The target is a glycosyltransferase from Acidithiobacillus ferrooxidans.

Target sequence: MTASIIVPCHNESGSLQTLYTRVRAVMDEAGEPWEMICVNDGSGDDTLLQLIALHHQDRRVRVIDLSRNFGKEAALTAGLDAAQGEAAIPLD

Starting nanobody, numbered sequentially like the target: QVQLVESGGGLVQAGGSLRLSCAASGRISGVNAYGWFRQAPGKEREIVGAIRRNGTPTYYADSVRGRVTISRDYAQNTVYLQMNSLKPEDTAVYYCAAIEIYRGGLLYLLKVEFYWGQGTQVTVSS

Co-folded model of the target and the binder:
């Protein structure tokens, strides 16, 4: 069963790499196909560049880039709408 | 299509410095960011850092943070990577990348295209 991990991101420069590492570890140990949909919610720091780097490193990371900061609920909704997995797991 | 030519690689002693250059030409109007990547023998290509088209923000991988700086010369369409305090583990082929970022459709899902130069070798002796 494919899982979609939905991650709203606003100014996550300091936390994004650690979060990705933990998600990969948990999901790879589970042994099921997975994707991580990161929603860049109008970040002003290097969050989007980090997301592009993660996408290059691991294509299971997918990125939604919102035109401005719409807030966590809207970002989660956008990610859920893009999810291709049979189960979706929002992360706050 | 954008074309990229890297230069400035070479052999340097540990603790030394190098400045790499990446001259961009051709279709540059579509480029949203430039990146420097590297590939050591037997390893996958990894990001070193990136810079948005307008010069900010910049991003640097943890393995090089504090030791590298990316900058641009807009008049010459050139991207630089200044590397200081070089270590033997920095030995790799360094690639410049032009990064085109597209928002697709209703969901704003990014499509990211990477255009690569041919690379320049950096060798750091112990």
């Amino acid at each position: 069963m494919t899982a979609s991990i939905i991650v709203p991101c606003h100014n996550e420069s300091g936390s994004l790499q650690t979060l990705y590492t933990r998600v990969r570890a948990v999901m790879d140990e589970a042994g099921e196909p997975w994707e991580m949909i990161c929603v860049n919610d109008g970040s002003g720091d290097d969050t989007l560049l980090q997301l592009i780097a993660l996408h290059h490193q691991d294509r299971r990371v997918r990125v939604i880039d919102l035109s401005r900061n719409f807030g966590k609920e809207a970002a989660l909704t956008a990610g859920l709408d893009a999810a291709q997995g049979e189960a979706a797991i929002p992360l706050d | 299509q954008v074309q990229l030519v890297e230069s400035g690689g070479g052999l340097v002693q540990a603790g030394g410095s190098l400045r790499l250059s990446c001259a961009a030409s051709g279709r540059i109007s579509g480029v949203n960011a430039y990146g420097w990547f590297r590939q050591a023998p037997g390893k996958e290509r990894e990001i070193v850092g990136a810079i948005r088209r307008n010069g900010t923000p910049t991003y640097y991988a943890d393995s090089v943070r504090g030791r590298v700086t990316i900058s641009r010369d807009y008049a010459q369409n050139t991207v630089y990577l200044q590397m200081n305090s070089l270590k033997p583990e920095d030995t790799a082929v360094y690639y410049c990348a032009a990064i085109e970022i597209y928002r697709g459709g209703l969901l704003y899902l990014l499509k990211v295209e990477f255009y690569w130069g041919q690379g320049t070798q950096v060798t750091v002796s112990s």

All structures, and the direction of every change in binding, are computational predictions that no measurement has confirmed.

The first variant, P57R+F114S, uses the starting nanobody as the template. In CDR2, P57 rests against the target's acidic loop residues D45 and D46, while F114 in CDR3 covers I52 and H56 on a target helix. The pair is predicted to be strongly deleterious, and no reliable complex is obtained. Serine would leave much of the helix patch uncovered, although the arginine may also contribute.

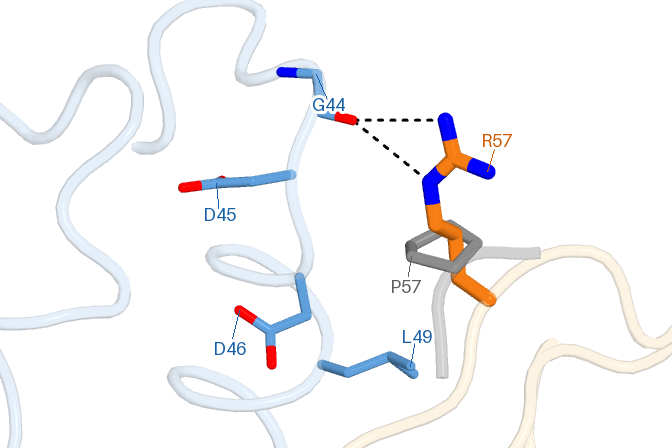
P57R beside target G44, D45, D46 and L49, with the old side chain in gray, the new one in orange and target residues in blue. These views use one predicted model apiece and draw its polar contacts as dashes; the text counts only contacts that most of the models share.

T58D alters a CDR2 threonine that only grazes target D46 and L49. This variant scores below the template. The aspartate remains marginally in touch with target D46 alone, and a negative charge so close to an acidic loop is plausibly unfavorable.

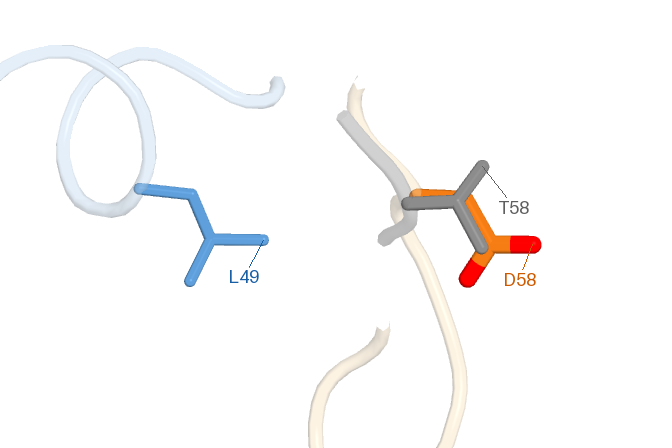
T58D near target L49.

F114Q replaces the ring lying over target I52 and H56, with no accompanying swap. It is predicted to be strongly deleterious, leaving the binder without a credible placement. A flexible polar amide is probably a poor substitute for a broad nonpolar surface on this part of the helix.

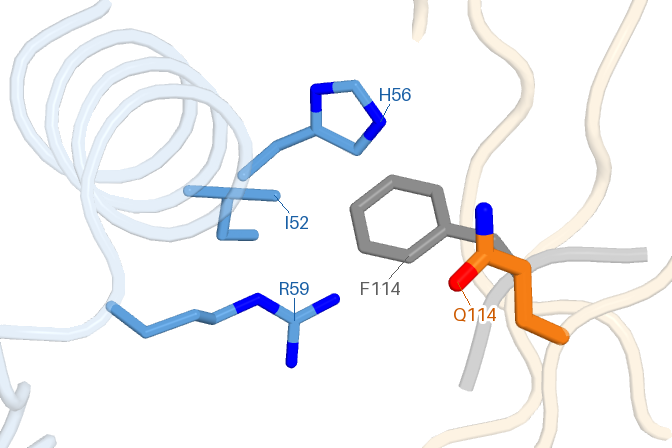
F114Q overlaid on the template's pose, with target I52, H56 and R59.

L107V shortens a CDR3 leucine that contacts D81 and A82 on a second target helix. The swap is predicted to be neutral, and the template is kept. Valine makes no lasting contact, binder Y108 gains one with target I64, and the salt bridge from binder R103 to target D65 disappears. The lost contacts seem to be either minor or offset by the new one.

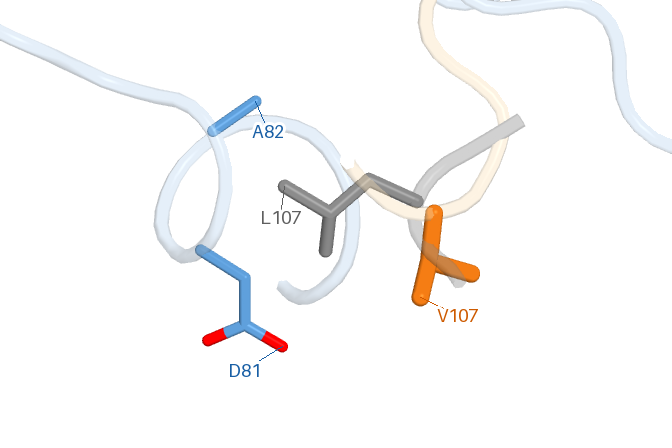
L107V with target D81 and A82.

R52S+F114L changes a CDR2 arginine that lies against target L49, together with the phenylalanine over target I52 and H56. The variant scores far below the template, and its binding mode cannot be modelled with confidence. Both side chains shrink, which may remove too much packing along one helix, but their effects cannot be separated.

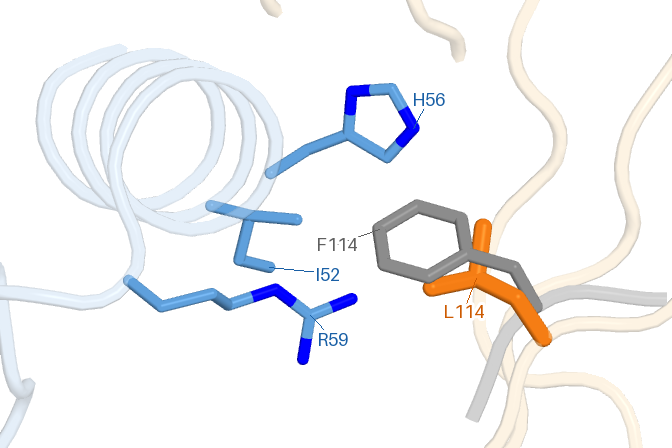
F114L superposed on the template's pose, with target I52, H56 and R59.

In A33Y+L110N, the CDR1 alanine is barely within reach of target L49. L110, in CDR3, forms a backbone-to-backbone hydrogen bond with V63 of a target strand and packs against V63 and D65. The combination is predicted to be strongly deleterious, with no dependable pose. Tyrosine may crowd a space suited to alanine, or asparagine may cover the strand too poorly.

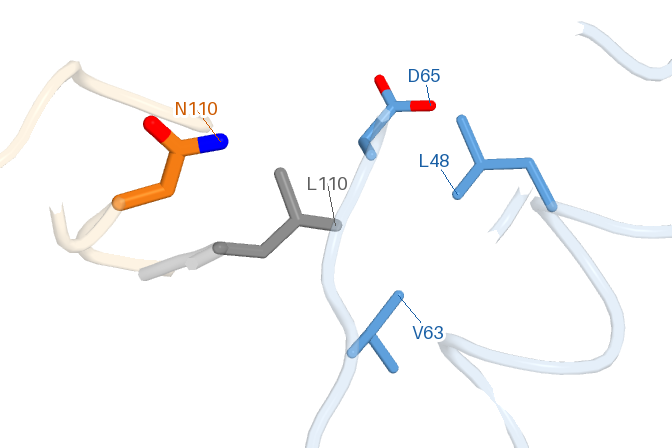
L110N placed on the template's pose, with target L48, V63 and D65.

I51V+R103L combines a CDR2 position that brushes target L49 with the CDR3 arginine that engages target D65 through a salt bridge and a hydrogen bond to its backbone. The result falls below the template. V51 keeps the faint contact, whereas L103 has no stable partner. Losing the polar interactions could matter, but the salt bridge also vanished in the neutral L107V, so its loss alone is an incomplete explanation.

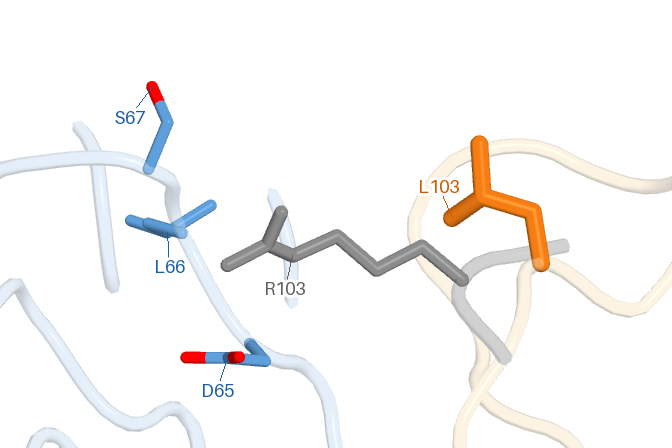
R103L with target D65, L66 and S67.

I101L+Y108P changes two CDR3 residues: I101 contacts target I52, and the backbone of Y108 is hydrogen-bonded to that of target D65. This variant is predicted to be strongly beneficial and becomes the template. L101 still meets target I52, while P108 exchanges the hydrogen bond for packing on target I64 and A82, and binder L107 releases A82. Proline may stiffen the loop in a shape that suits this nonpolar patch, though the leucine could share in the gain.

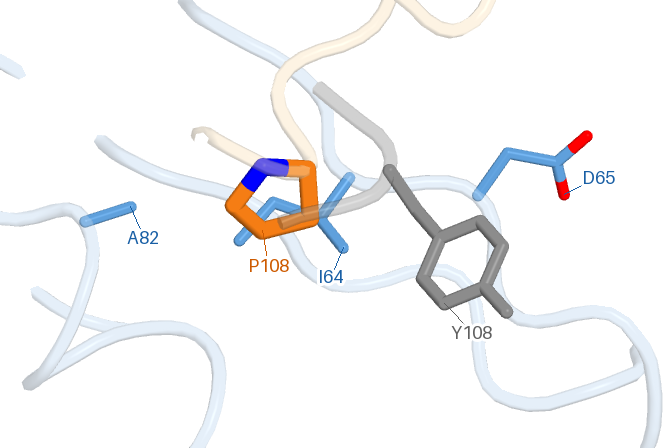
Y108P with target I64, D65 and A82.

P57K+I99L replaces the proline against target D45 and D46 and a CDR3 isoleucine that now touches target I52. It scores far below the template. K57 hydrogen-bonds to the backbone of target G44 and retains D45 but not D46, and L99 stays on I52. Binder L107 settles on target D81 and A82 as P108 leaves A82. These contacts do not readily explain so large a drop, but a positive charge beside the acidic loop is evidently no guarantee of improvement.

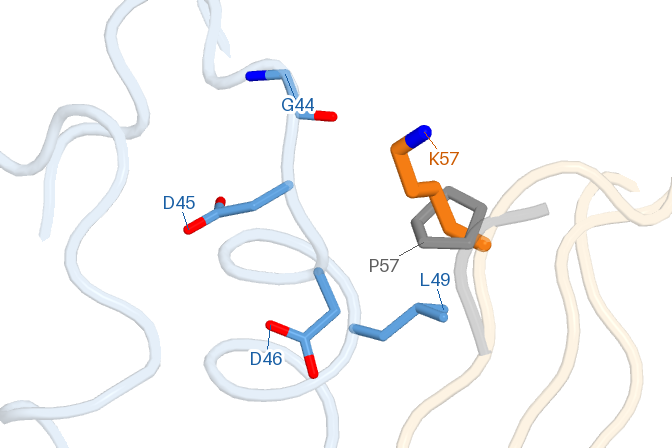
P57K with target G44, D45, D46 and L49.

P57I changes the same loop-facing proline by itself. The prediction is neutral, and the swap is not adopted here. Isoleucine packs against target D45 and D46 just as proline does, suggesting that a compact nonpolar side chain suffices and the ring is dispensable.

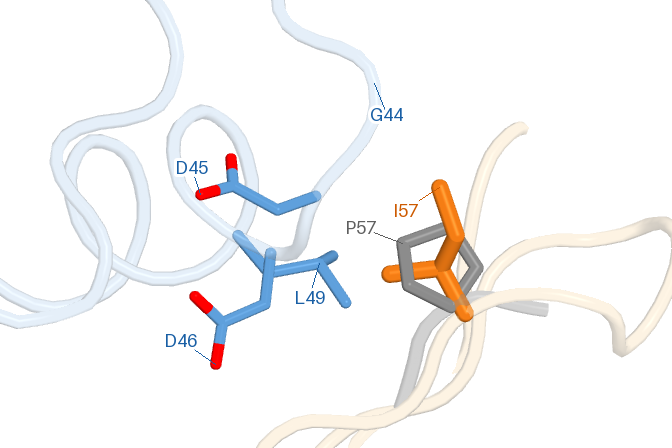
P57I with target G44, D45, D46 and L49.

V112I adds one methylene group to a CDR3 valine that, in the current template, contacts target H55. The swap is predicted to be beneficial and is carried forward. I112 reaches target I52 and V63 as well as H55, so it probably fills more of the space between helix and strand while keeping valine's β-branched shape.

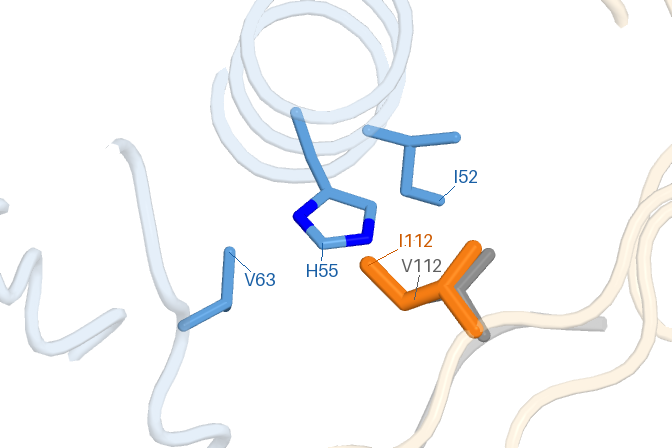
V112I with target I52, H55 and V63.

L101F+L107A+P108S+F114L alters four CDR3 positions. In the template, L101 lies on target I52 and F114 on I52 and H56, while L107 and P108 only skim D81 and I64, respectively. The variant scores below the template. F101 adds target L48, A107 meets A78 and binder R103 meets S67, but S108 stays peripheral and L114 holds only H56. Binder I99, L109 and I112 also lose target I52, A82 and V63, respectively. Thinner packing around target I52 may outweigh the additions, though no single swap can be blamed.

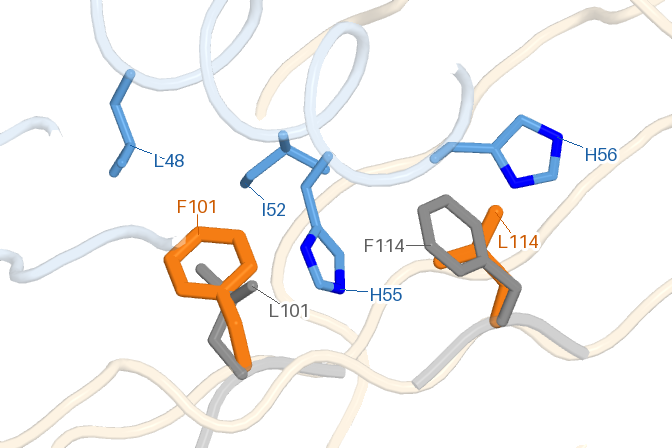
L101F and F114L with target L48, I52, H55 and H56.

R52T+P57V+P108N+L110H spans two loops. Binder R52 contacts target L49, P57 contacts D45 and D46, P108 grazes I64, and L110 pairs with the V63 backbone while lying against V63 and D65. Together the swaps are predicted to be neutral, leaving the template in place. T52 keeps target L49, V57 touches D46 and L49, and N108 remains marginal. H110 preserves the backbone pairing, packs on target I64 and D65, and hydrogen-bonds to the D65 backbone. Binder L109 gains target I37, while R103 loses both links to D65, so gains and losses may cancel.

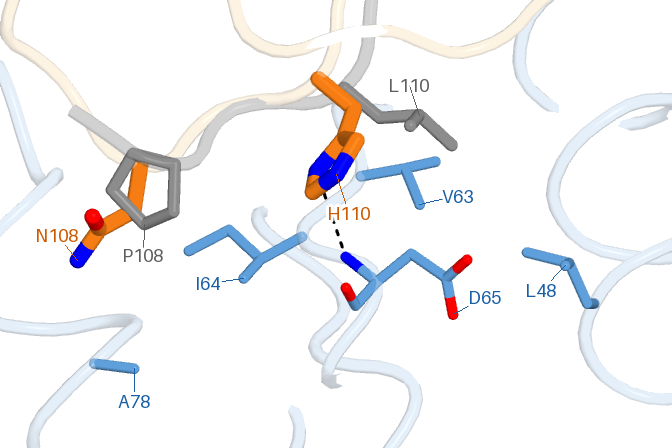
L110H and P108N with target L48, V63, I64, D65 and A78.

P57I+L110H changes only the proline on the acidic loop and the leucine paired with target V63. It scores level with the template and is not retained. I57 touches target D46, H110 makes the same contacts as before, and binder L109 again reaches target I37. Binder R103 once more lets go of target D65, which suggests that histidine takes over its hydrogen-bonding role without net gain.

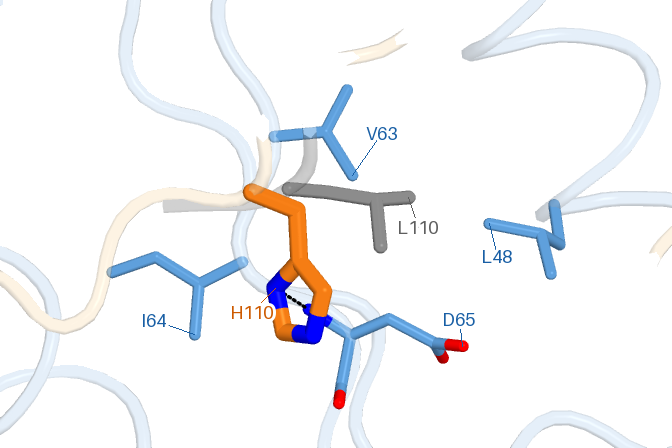
L110H with target L48, V63, I64 and D65.

R52T alone replaces the binder arginine resting on target L49. This swap is predicted to be neutral, so the template stands. Threonine maintains the contact, implying that the position supplies modest packing and needs neither length nor charge.

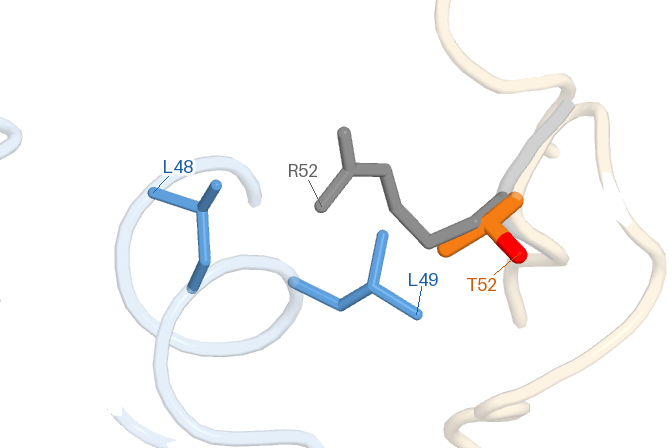
R52T with target L48 and L49.

A33H+I99M+L101I+L110R changes the alanine near target L49, two residues that contact target I52, and the leucine paired with target V63. The set is predicted to be strongly deleterious and yields no trustworthy complex. As with A33Y+L110N, a ring at binder position 33 accompanies a polar residue at 110. Crowding at 33 is a possible common cause, but disturbed packing on the helix or strand is also plausible.

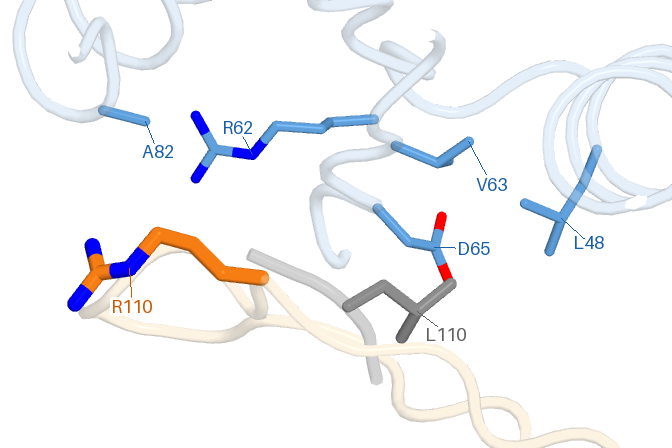
L110R overlaid on the template's pose, with target L48, R62, V63, D65 and A82.

In R52K+P108R+L109I+I112L, binder R52 contacts target L49 and P108 brushes I64. L109 spans target R62, I64 and A82, and I112 spans I52, H55 and V63. The variant scores far below the template. K52 adds target L48 and R108 only skims I64 and L66, while I109 keeps just A82 and L112 loses I52. Binder L101 also leaves target I52, and L110 loses its backbone bond to V63. The changes in branching, or the loss of proline, may shift CDR3 out of fit with both strand and helix.

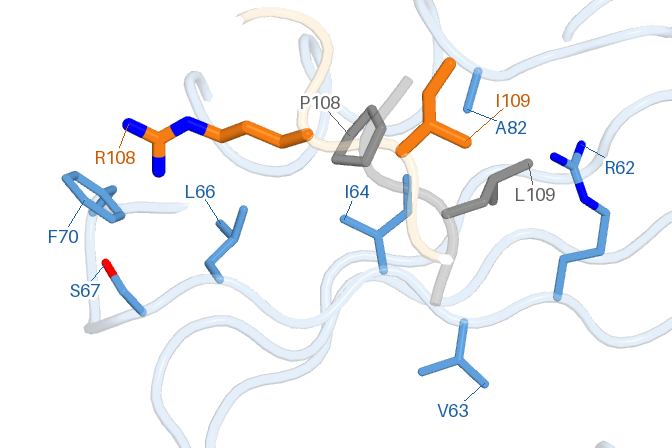
L109I and P108R with target R62, V63, I64, L66 and A82.

R53S+P57I+L107S+L110H involves a CDR2 arginine with no persistent target contact, the proline on target D45 and D46, a leucine grazing D81, and the leucine paired with V63. It is predicted to be beneficial and becomes the template. Neither serine holds a contact, I57 retains both target aspartates, and H110 keeps the V63 pairing while engaging I64 and D65. Binder L101 gains target D65 as R103 loses it. Because P57I+L110H was neutral, the improvement probably requires one or both serines, by a route the contacts do not reveal.

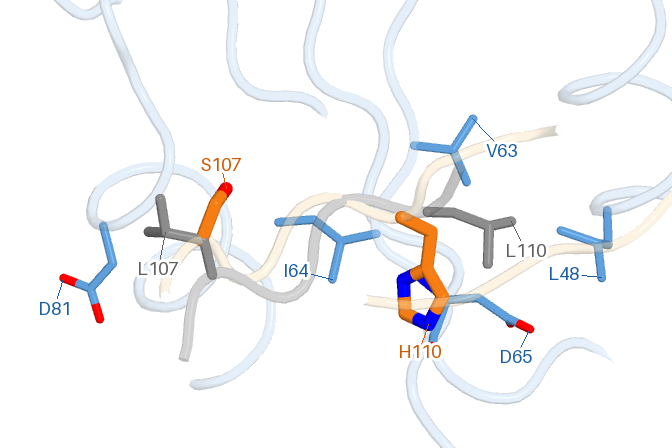
L110H and L107S with target L48, V63, I64, D65 and D81.

A33D+L109G changes the alanine at the edge of target L49 and the leucine that now reaches target I37, R62, I64 and A82. The pair scores below the template and is not kept. D33 only brushes target L49 and I52, G109 barely meets the strand, and binder P108 loses target I64. Glycine probably leaves a gap and loosens the loop, while aspartate may be uncomfortable beside nonpolar residues.

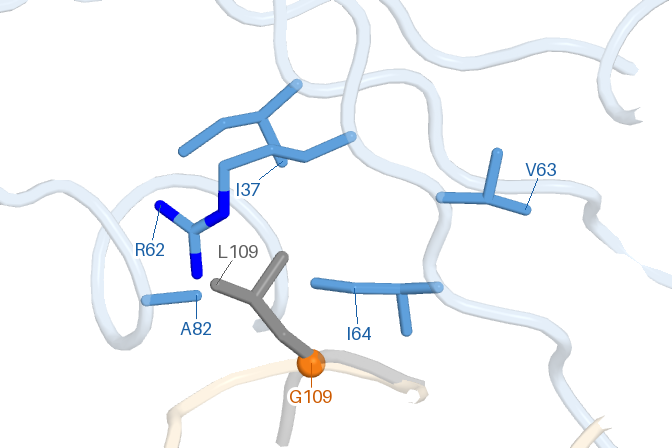
L109G with target I37, R62, V63, I64 and A82.

The best design is therefore the last template, which carries R53S+P57I+I101L+L107S+Y108P+L110H+V112I. It scores far above the starting nanobody, and its interface is predicted with confidence.

Final sequence: QVQLVESGGGLVQAGGSLRLSCAASGRISGVNAYGWFRQAPGKEREIVGAIRSNGTITYYADSVRGRVTISRDYAQNTVYLQMNSLKPEDTAVYYCAAIELYRGGLSPLHKIEFYWGQGTQVTVSS

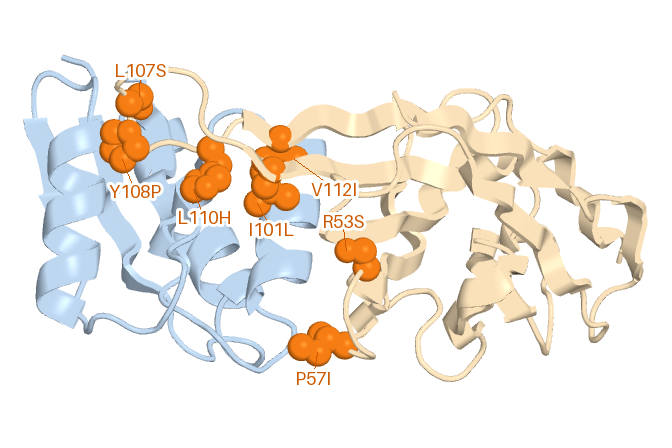
The final complex, with the target in pale blue, the binder in pale orange and side chains that differ from the start as orange spheres.

Against this target, the predictions favor nonpolar coverage of the helix bearing L49, I52, H55 and H56, together with backbone pairing to the neighboring strand at V63. Binder F114 has the clearest support as an anchor on target I52 and H56, with aliphatic I99 and L101 also on I52 and framework F37 and W116 on H56. At binder position 112, isoleucine is preferred to valine and bridges helix and strand. Along the strand, the favored arrangement is P108 and L109 over target I64 and A82, followed by leucine or histidine at 110 with its backbone bond intact.

Elsewhere the models are more tolerant. Binder position 57 accepts proline, isoleucine or valine beside the acidic loop, and position 52 accepts arginine or threonine on target L49, which binder A50 and Y59 also cover. Positions 53 and 107 can be small and polar, and the salt bridge to target D65 is dispensable when H110 is present.

The predictions argue against a polar residue at binder position 114 and an aspartate at 58. Large or charged residues at 33, basic residues at 57, and replacements for L109 also appear only in deleterious variants, although always alongside other swaps, so these cautions are less certain.